# Designing a minibinder for the DNA polymerase III chi subunit

The target is the DNA polymerase III chi subunit from Umboniibacter.

Target sequence: MTAVDFYKINDSDPASLSFCALRLACKSWRAGHNTYVHCASEEQAKALLSQLNTLSPHSLVPGYVGPYQAQSTAIAFGFDESHAPVAAAEIMIQVSSNLSKCFSRFARLLELTNTNEEYASAKREAWKFYKSRGYPLRYHEI

Starting minibinder: MSEFEKFLELVRKAKREGKIKVDEKNKKLALEIVLILRGDKFNSIDDDDDYSEENKKAIMEVFDE

The two are predicted to dock like this:
């Protein structure tokens, strides 16, 4: 059963989501997990990969945009539901404010929230959804 | 040489080899990623770093070299 972790960012700037997503993805990758980042758009996925490559242009932390590849250890940045793994997988990072149908295929779902009211409101609704369905929930402030 | 000093040399090497490109806009993210990539401190997503502010400052100074 998917374990759900919420990470609260005490910042309302939209860039705070990018920073947190990349930090968590790098932690997940360093711990040896295959990592899927679900983005709200192609533009967001490309921006996240570009930021990662600026910091690690050769081999420190590899990433790609597009459909999840189970044989790859690089961080996947998807932006469409069809990009998600079709089989059991390890780590999903949800950057989008939408609920994704694919989350239940992952051992852990990492949800982000910040202090932007509209985004935070959507994430409170996501919390209620996971709680009502009996998923294990944990809450972290970062 | 201390473990932290060995780590600083790895950061310097990565910067010289173009594996890390740091500017004013990405310094905080770069610091966090470099700390994560050390590896000794991150066995899971839930691990916290325990670097002192002094050690974080030392890494930031390497970025500015």
């Amino acid at each position: 059963m998917t374990a759900v972790d919420f990470y609260k960012i005490n910042d309302s700037d939209p860039a705070s989501l990018s920073f947190c997503a990349l930090r968590l993805a790098c932690k997940s990758w360093r711990a040896g997990h295959n990592t899927y980042v679900h983005c709200a758009s192609e533009e967001q996925a490309k921006a996240l990969l570009s930021q990662l490559n600026t910091l690690s242009p050769h081999s420190l932390v590899p990433g790609y945009v597009g459909p999840y590849q189970a044989q790859s250890t690089a961080i996947a940045f998807g932006f469409d539901e069809s990009h998600a793994p079709v089989a059991a997988a390890e780590i999903m990072i949800q950057v989008s404010s939408n609920l994704s149908k694919c989350f239940s295929r992952f051992a852990r779902l990492l949800e982000l929230t910040n202090t932007n009211e509209e985004y935070a409101s959507a994430k409170r609704e996501a919390w209620k959804f996971y709680k009502s369905r009996g998923y294990p929930l944990r809450y972290h402030e970062i | 040489m201390s473990e932290f000093e060995k780590f600083l040399e790895l950061v310097r090497k990565a910067k010289r080899e173009g594996k890390i490109k740091v500017d004013e806009k990405n310094k905080k993210l770069a610091l966090e990623i470099v700390l994560i990539l050390r590896g000794d401190k991150f066995n899971s997503i839930d691990d916290d770093d325990d670097y002192s502010e002094e050690n974080k400052k030392a890494i930031m100074e390497v970025f500015d070299e």

All structures and binding outcomes here are computed predictions, not measurements.

## The second helix and the loop before it

The first variant carries L37I in the binder's second helix, where leucine touches the target's W29, L60 and V61. Predicted binding is essentially unchanged, and the starting design remains the current lead. Isoleucine keeps only the V61 contact, so this hydrophobic patch seems to tolerate either shape.

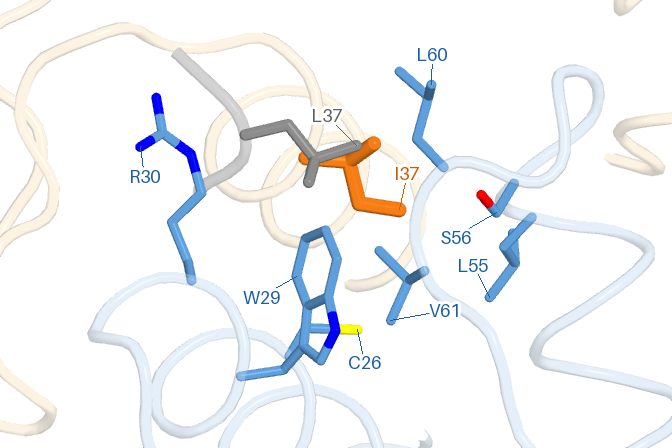
L37I near the target's W29, L60 and V61, with the old side chain in gray, the new one in orange and target residues in blue. In every panel, a dashed line is a polar contact in that particular model; the discussion ignores those that don't recur across predictions.

Next come K21P and K28Y. The binder's K21 lies against the target's P57, while K28 grazes target F19. The predicted effect is neutral, and neither is kept. The binder shifts, bringing proline to target L55 and tyrosine to target R23, but its E32 loses a salt bridge with R23. Gains and losses may cancel.

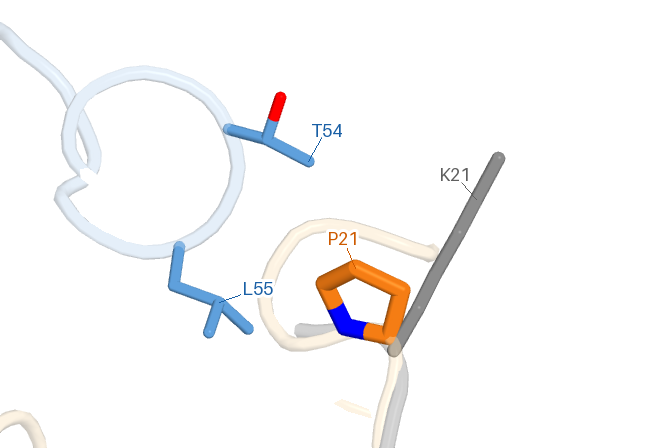
K21P beside the target's T54 and L55, with the old binder laid onto the new pose.

G18V, I20F and A30Q change binder residues that only brush the target: G18 at P57 and H58, I20 at L55, P57 and L60, and A30 at L55. Together they are predicted to weaken binding severely. No reliable binding arrangement emerges. All three add bulk near one target segment, so crowding is plausible.

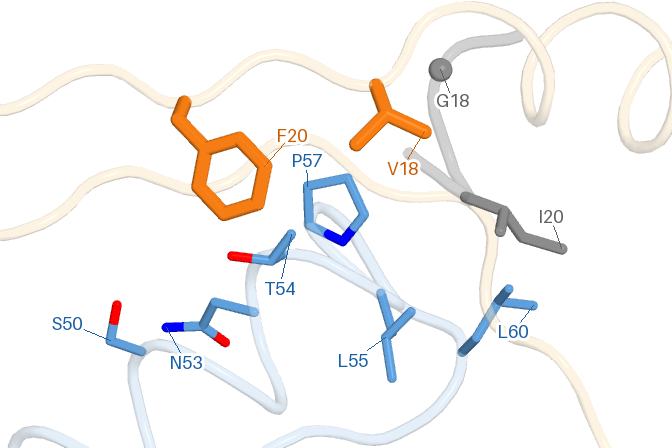
I20F and G18V laid onto the earlier pose, near the target's L55, P57 and L60.

A30P is then paired with E32D. The binder's E32 touches the target's F19 and forms the salt bridge with R23. The pair is predicted to be harmful, and the binder's placement becomes uncertain. Proline can disrupt a helix and aspartate has less reach than glutamate, so either could be responsible.

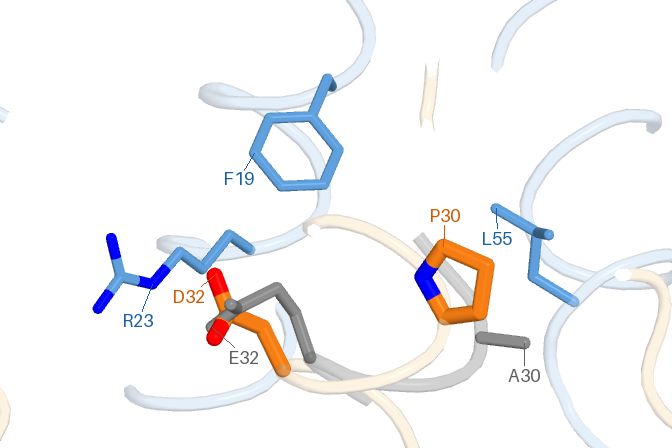
E32D and A30P near the target's F19, R23 and L55.

Another variant combines A30L with S44E, at a binder loop serine that skims the target's K27 and A31. The predicted effect is negative. With no dependable model of the complex, the cause cannot be assigned to either mutation.

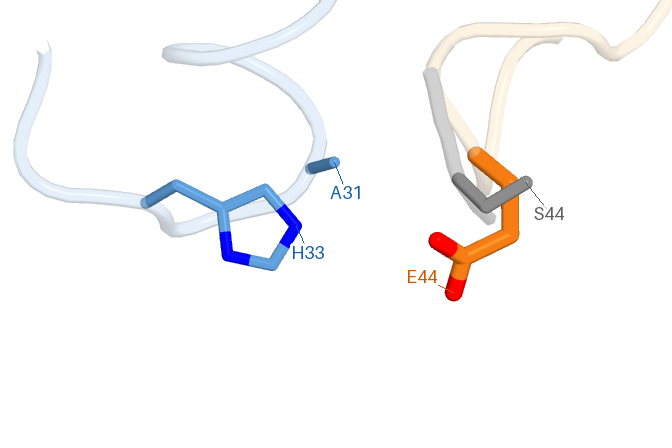
S44E beside the target's A31 and H33.

## The first helix and the surface around the target's R30

L10F alters a residue in the binder's first helix that has no lasting contact with the target. It is predicted to strengthen binding, and this variant becomes the current lead. Phenylalanine makes no steady contact either, and binder L37 loses touch with target V61, so the contacts do not explain the gain. Better packing within the binder is one possibility.

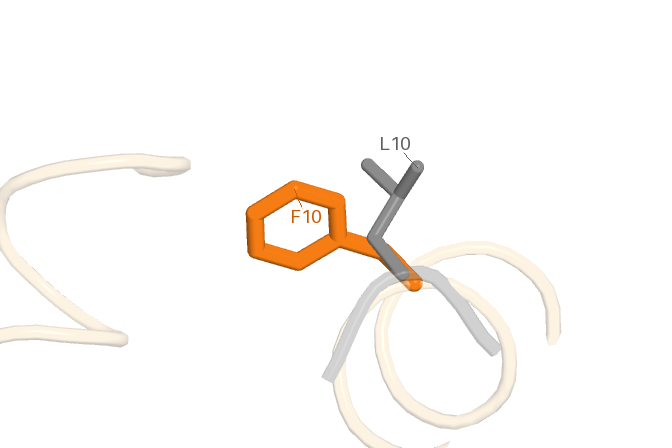
L10F, with no target residue close enough to be drawn.

F42I replaces a binder loop residue that rests on the target's K27. Predicted binding stays about level, so F42 is retained. In a shifted pose, isoleucine touches target K27, R30 and A31 and makes a backbone hydrogen bond with R30. Meanwhile the binder's K19 and K21 lose contacts, which may offset the benefit.

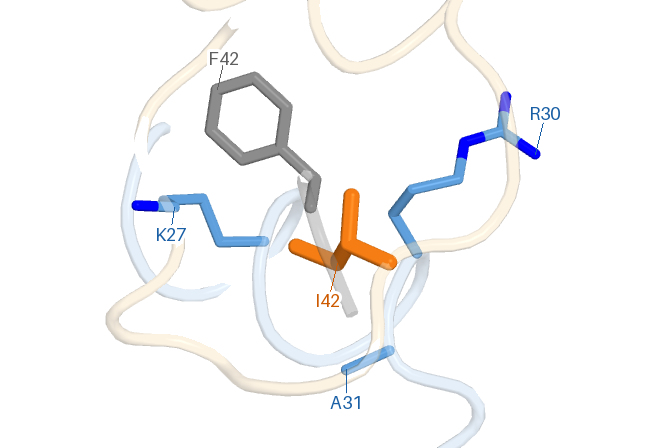
F42I among the target's K27, R30 and A31.

A30W arrives with D48E. In the current lead, A30 contacts the target's L55 and D48 forms a salt bridge with target R23. Binding is predicted to weaken sharply, and the model cannot place the binder with confidence. Tryptophan may be too large for this spot, although the longer acid could also contribute.

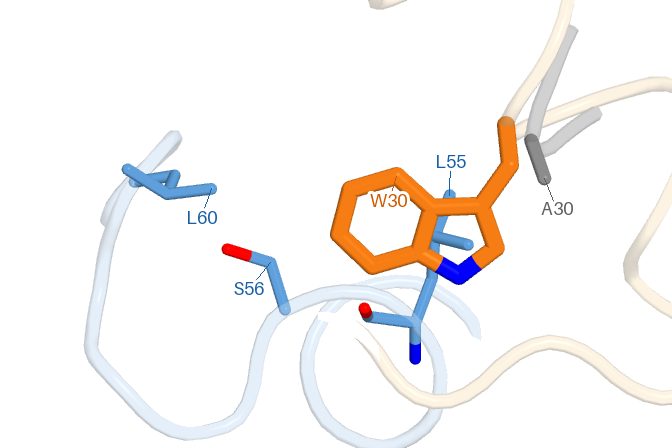
A30W laid onto the earlier pose, near the target's L55, S56 and L60.

I36Y changes a second-helix residue nestled against the target's C26, K27 and R30. This mutation is predicted to be harmful. Tyrosine keeps those neighbors and adds hydrogen bonds to target R23 and R30, but binder D48 loses its salt bridge with R23, and E32 leaves target F19. A new hydrogen bond may not repay the interactions it displaces.

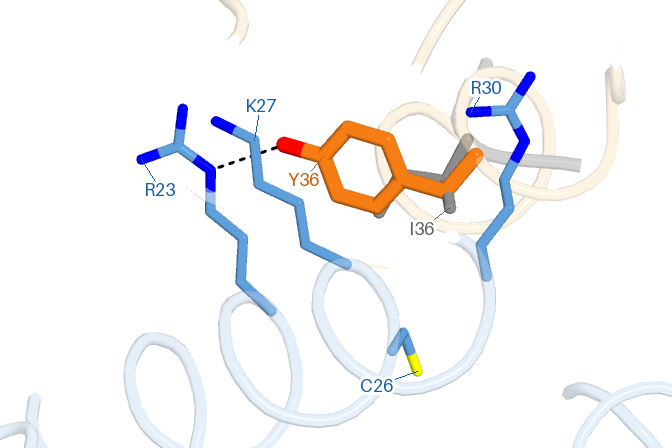
I36Y beside the target's R23, C26, K27 and R30.

A30I and L37I are next, at binder positions that now touch the target's L55 and L60, respectively. The predicted effect is positive, and both enter the current lead. The binder repositions: I30 meets target F19, while I37 contacts target C26, L55, S56, L60 and V61 and hydrogen-bonds to R30 through the backbone. The binder's F7 and F10 also reach target P57. Broader hydrophobic burial is a likely reason, but L37I alone made no difference earlier, so the gain may depend on A30I or F10.

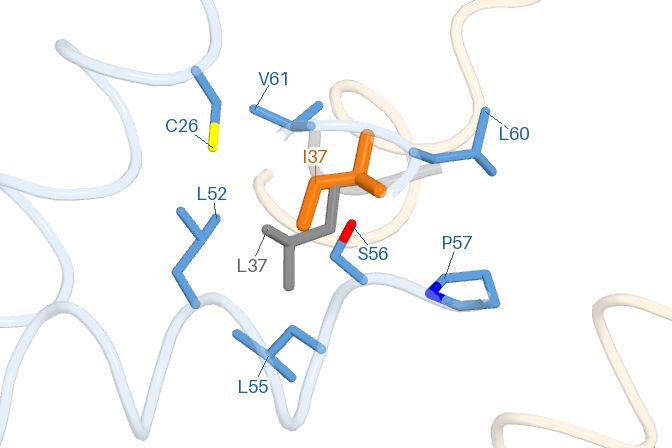
L37I near the target's C26, L55, L60 and V61, with the old binder laid onto the new pose.

## The acidic loop and the patch around the target's P57

N43Y modifies a binder loop residue in glancing contact with the target's A31. It is predicted to weaken binding. Tyrosine finds no steady partner, and the salt bridge between binder D49 and target R23 disappears. Asparagine may support a loop shape that positions the nearby acids.

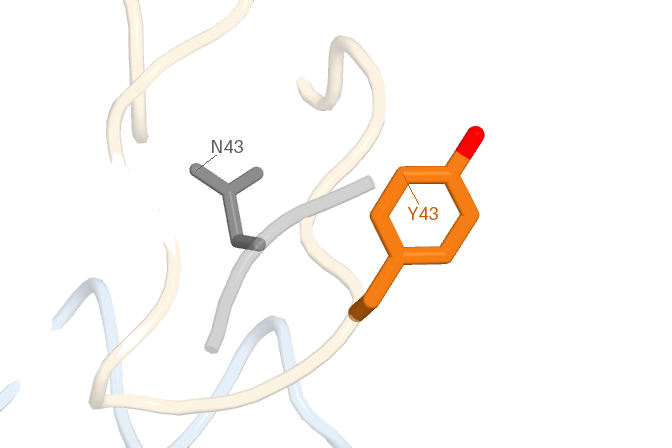
N43Y with the old binder laid onto the new pose and no target residue close enough to be drawn.

The next variant has L29S and I45Y. The binder's L29 lies on the target's F19 and C20, and I45 sits among target S28, I91 and L110. The predicted effect is strongly negative. Serine retains only F19, while tyrosine moves to target Y7, K27, R108 and L110. Binder D46 loses its salt bridges with target R108 and R138. The ring may displace the loop, and serine also gives up hydrophobic surface.

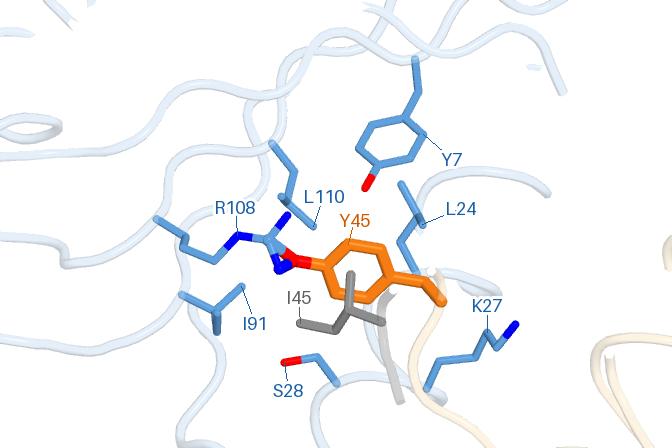
I45Y among the target's Y7, K27, I91, R108 and L110.

I20M, I30A and R38Q come together. The binder's I20 touches the target's L55, I30 touches F19, and R38 only grazes R30. The combination is predicted to be helpful and becomes the current lead. In a new pose, M20 spans target L55 and P57, the restored A30 meets L55, and Q38 stays peripheral. Binder F10 and A14 gain contacts with target H58 and P57, respectively, and binder K19 forms a backbone hydrogen bond with H58. A closer fit around this target loop may explain the gain, though no single mutation can be credited.

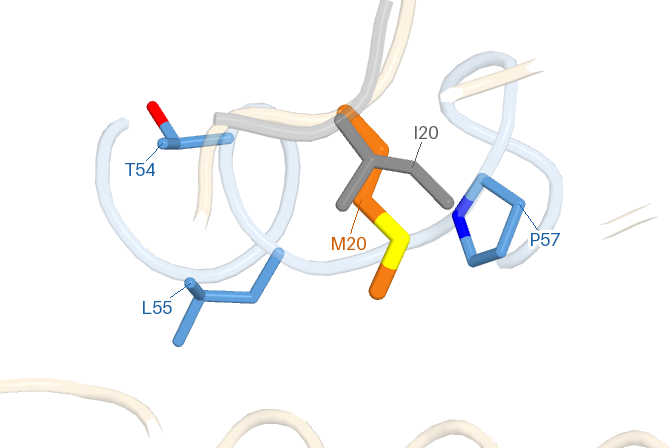
I20M beside the target's T54, L55 and P57, with the old binder laid onto the new pose.

F10I, M20I and V34A change three binder residues that all touch the target's P57, with F10 also reaching H58 and M20 reaching L55. Binding is predicted to weaken. I10 merely brushes target L60, A34 has no steady contact, and I20 keeps P57 but trades L55 for S56. Binder K19 also loses its hydrogen bond to target H58. Together, the shorter side chains probably enclose P57 less well.

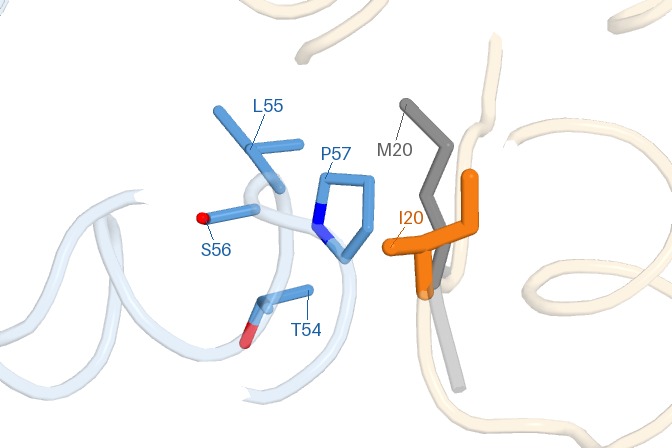
M20I near the target's L55, S56 and P57.

## The helix face and its connection to the acidic loop

The following variant carries I33R, F42L and D46N. The binder's I33 contacts the target's C26, L55 and S56, F42 lies along K27 and R30, and D46 forms salt bridges with R108 and R138. The predicted effect is very harmful, leaving no trustworthy pose. Putting a charge into a largely hydrophobic contact and removing one from an ion pair could both be costly.

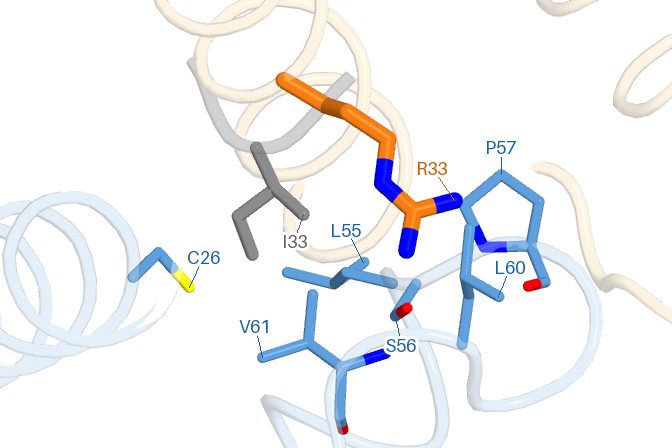
I33R laid onto the earlier pose, near the target's C26, L55 and S56.

I33D is combined with I37L and D40Q. The binder's I37 touches the target's L60 and V61, and both I37 and D40 bond to target R30, the latter by a salt bridge. These mutations are predicted to weaken binding greatly, and the complex cannot be modelled reliably. Earlier leads tolerated L37, so a buried acid at 33 and the removed charge at 40 are likelier causes.

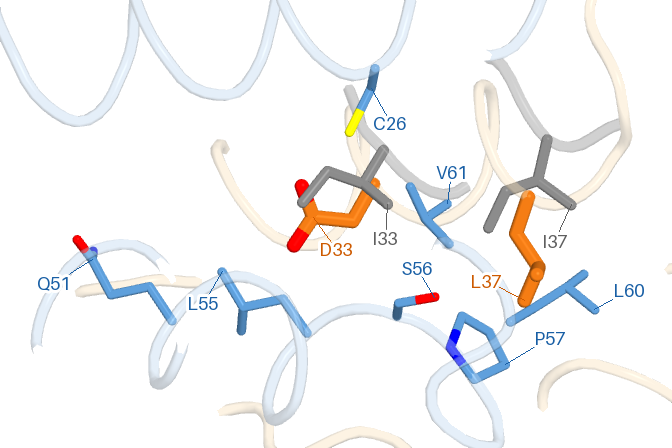
I37L and I33D laid onto the earlier pose, near the target's C26, L55, L60 and V61.

D47L replaces a binder aspartate that has a backbone hydrogen bond with the target's K27. On its own, it is predicted to be severely harmful, and the binder no longer settles into a clear position. A backbone bond could in principle survive the swap, so aspartate may also shape the loop or complement the positive target surface nearby.

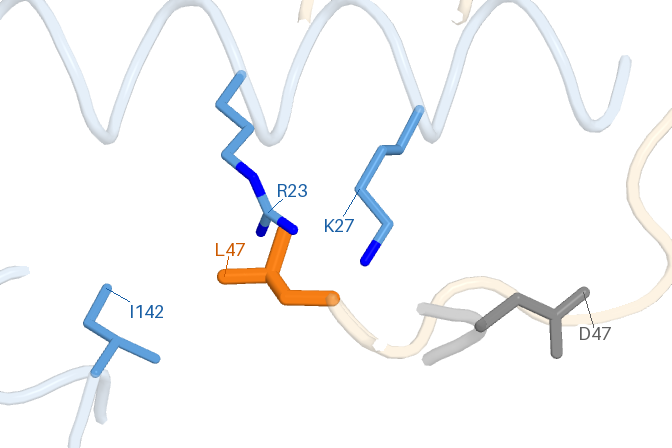
D47L laid onto the earlier pose, near the target's R23, K27 and I142.

L29K comes with G39V. The binder's L29 now sits against the target's F19, L22 and L55, while G39 has a backbone hydrogen bond with target R30. Predicted binding falls steeply, with no convincing docked structure. Lysine brings charge to a hydrophobic patch, and valine may resist a turn that glycine allows at the helix end.

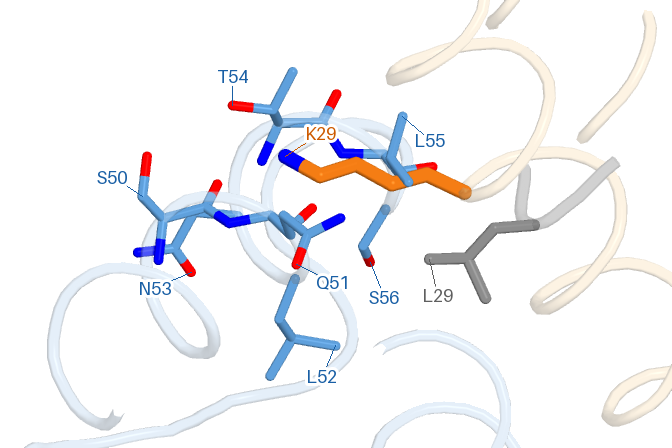
L29K laid onto the earlier pose, near the target's Q51, T54 and L55.

Q38K is paired with I45M. The binder's Q38 skims the target's R30, while I45 fits among target S28, H33, I91 and L110 and has a backbone hydrogen bond with K27. The predicted effect is strongly negative. K38 makes no lasting contact. Methionine keeps the hydrogen bond but exchanges H33 and I91 for contacts with target K27 and R108, and binder K19 loses its hold on target H58. A poorer pocket fit or repulsion between binder K38 and target R30 could be responsible.

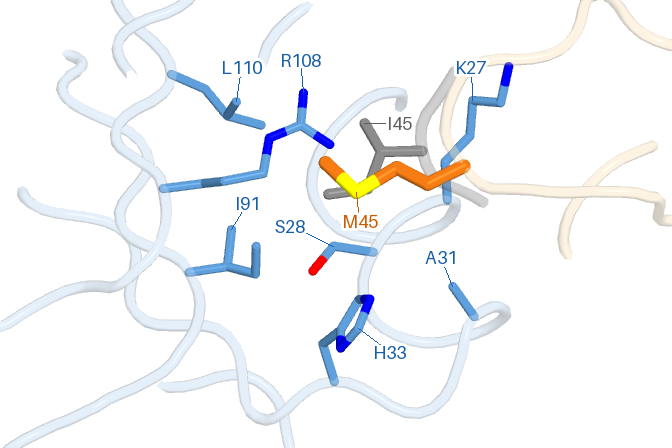
I45M among the target's S28, H33, I91, R108 and L110.

## What this target wants from a binder

The best design overall is the lead formed by I20M, I30A and R38Q. It differs from the start by L10F, I20M, L37I and R38Q, and is predicted to bind much more strongly, with a confidently modelled interface.

Final minibinder: MSEFEKFLEFVRKAKREGKMKVDEKNKKLALEIVLIIQGDKFNSIDDDDDYSEENKKAIMEVFDE

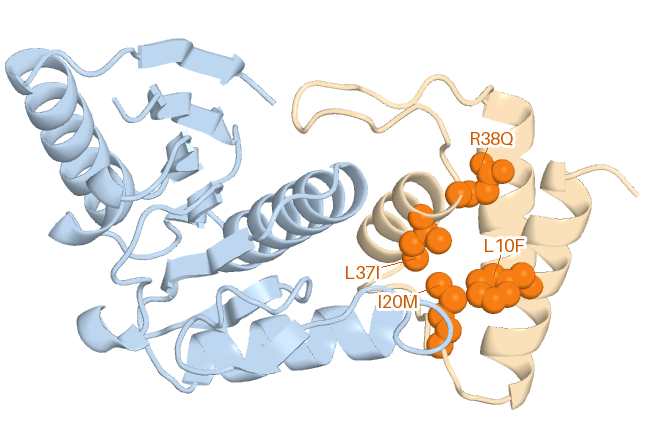
The final complex, with the target in pale blue, the binder in pale orange and side chains that differ from the start as orange spheres.

The predictions favor a hydrophobic face on the binder's second helix, with L29, I33, I36 and isoleucine or leucine at 37 covering the target's F19, L22, C26, L55, L60 and V61. Beside it, binder F10, A14, M20 and V34 surround target P57, and the backbones of binder K19 and K21 bond to target H58 and T54. Alanine suits binder position 30 in this pose, while isoleucine was accommodated in a different one.

The target's basic residues are best met with acids: binder E32 against R23, D40 against R30, D46 against R108 and R138, and D47 near K27. In the binder's acidic loop, the predictions favor I45 for the pocket lined by target I91 and L110, along with G39 and N43. Position 42 accepts phenylalanine or isoleucine.

The clearest things to avoid are tyrosine at binder positions 36 and 43 and leucine at 47, each predicted to be harmful alone. Polar or charged residues at 29 and 33, and replacements for I45, also look unfavorable, though they were only tried alongside other mutations. A new contact seems worthwhile only when the rest of the interface can accommodate it.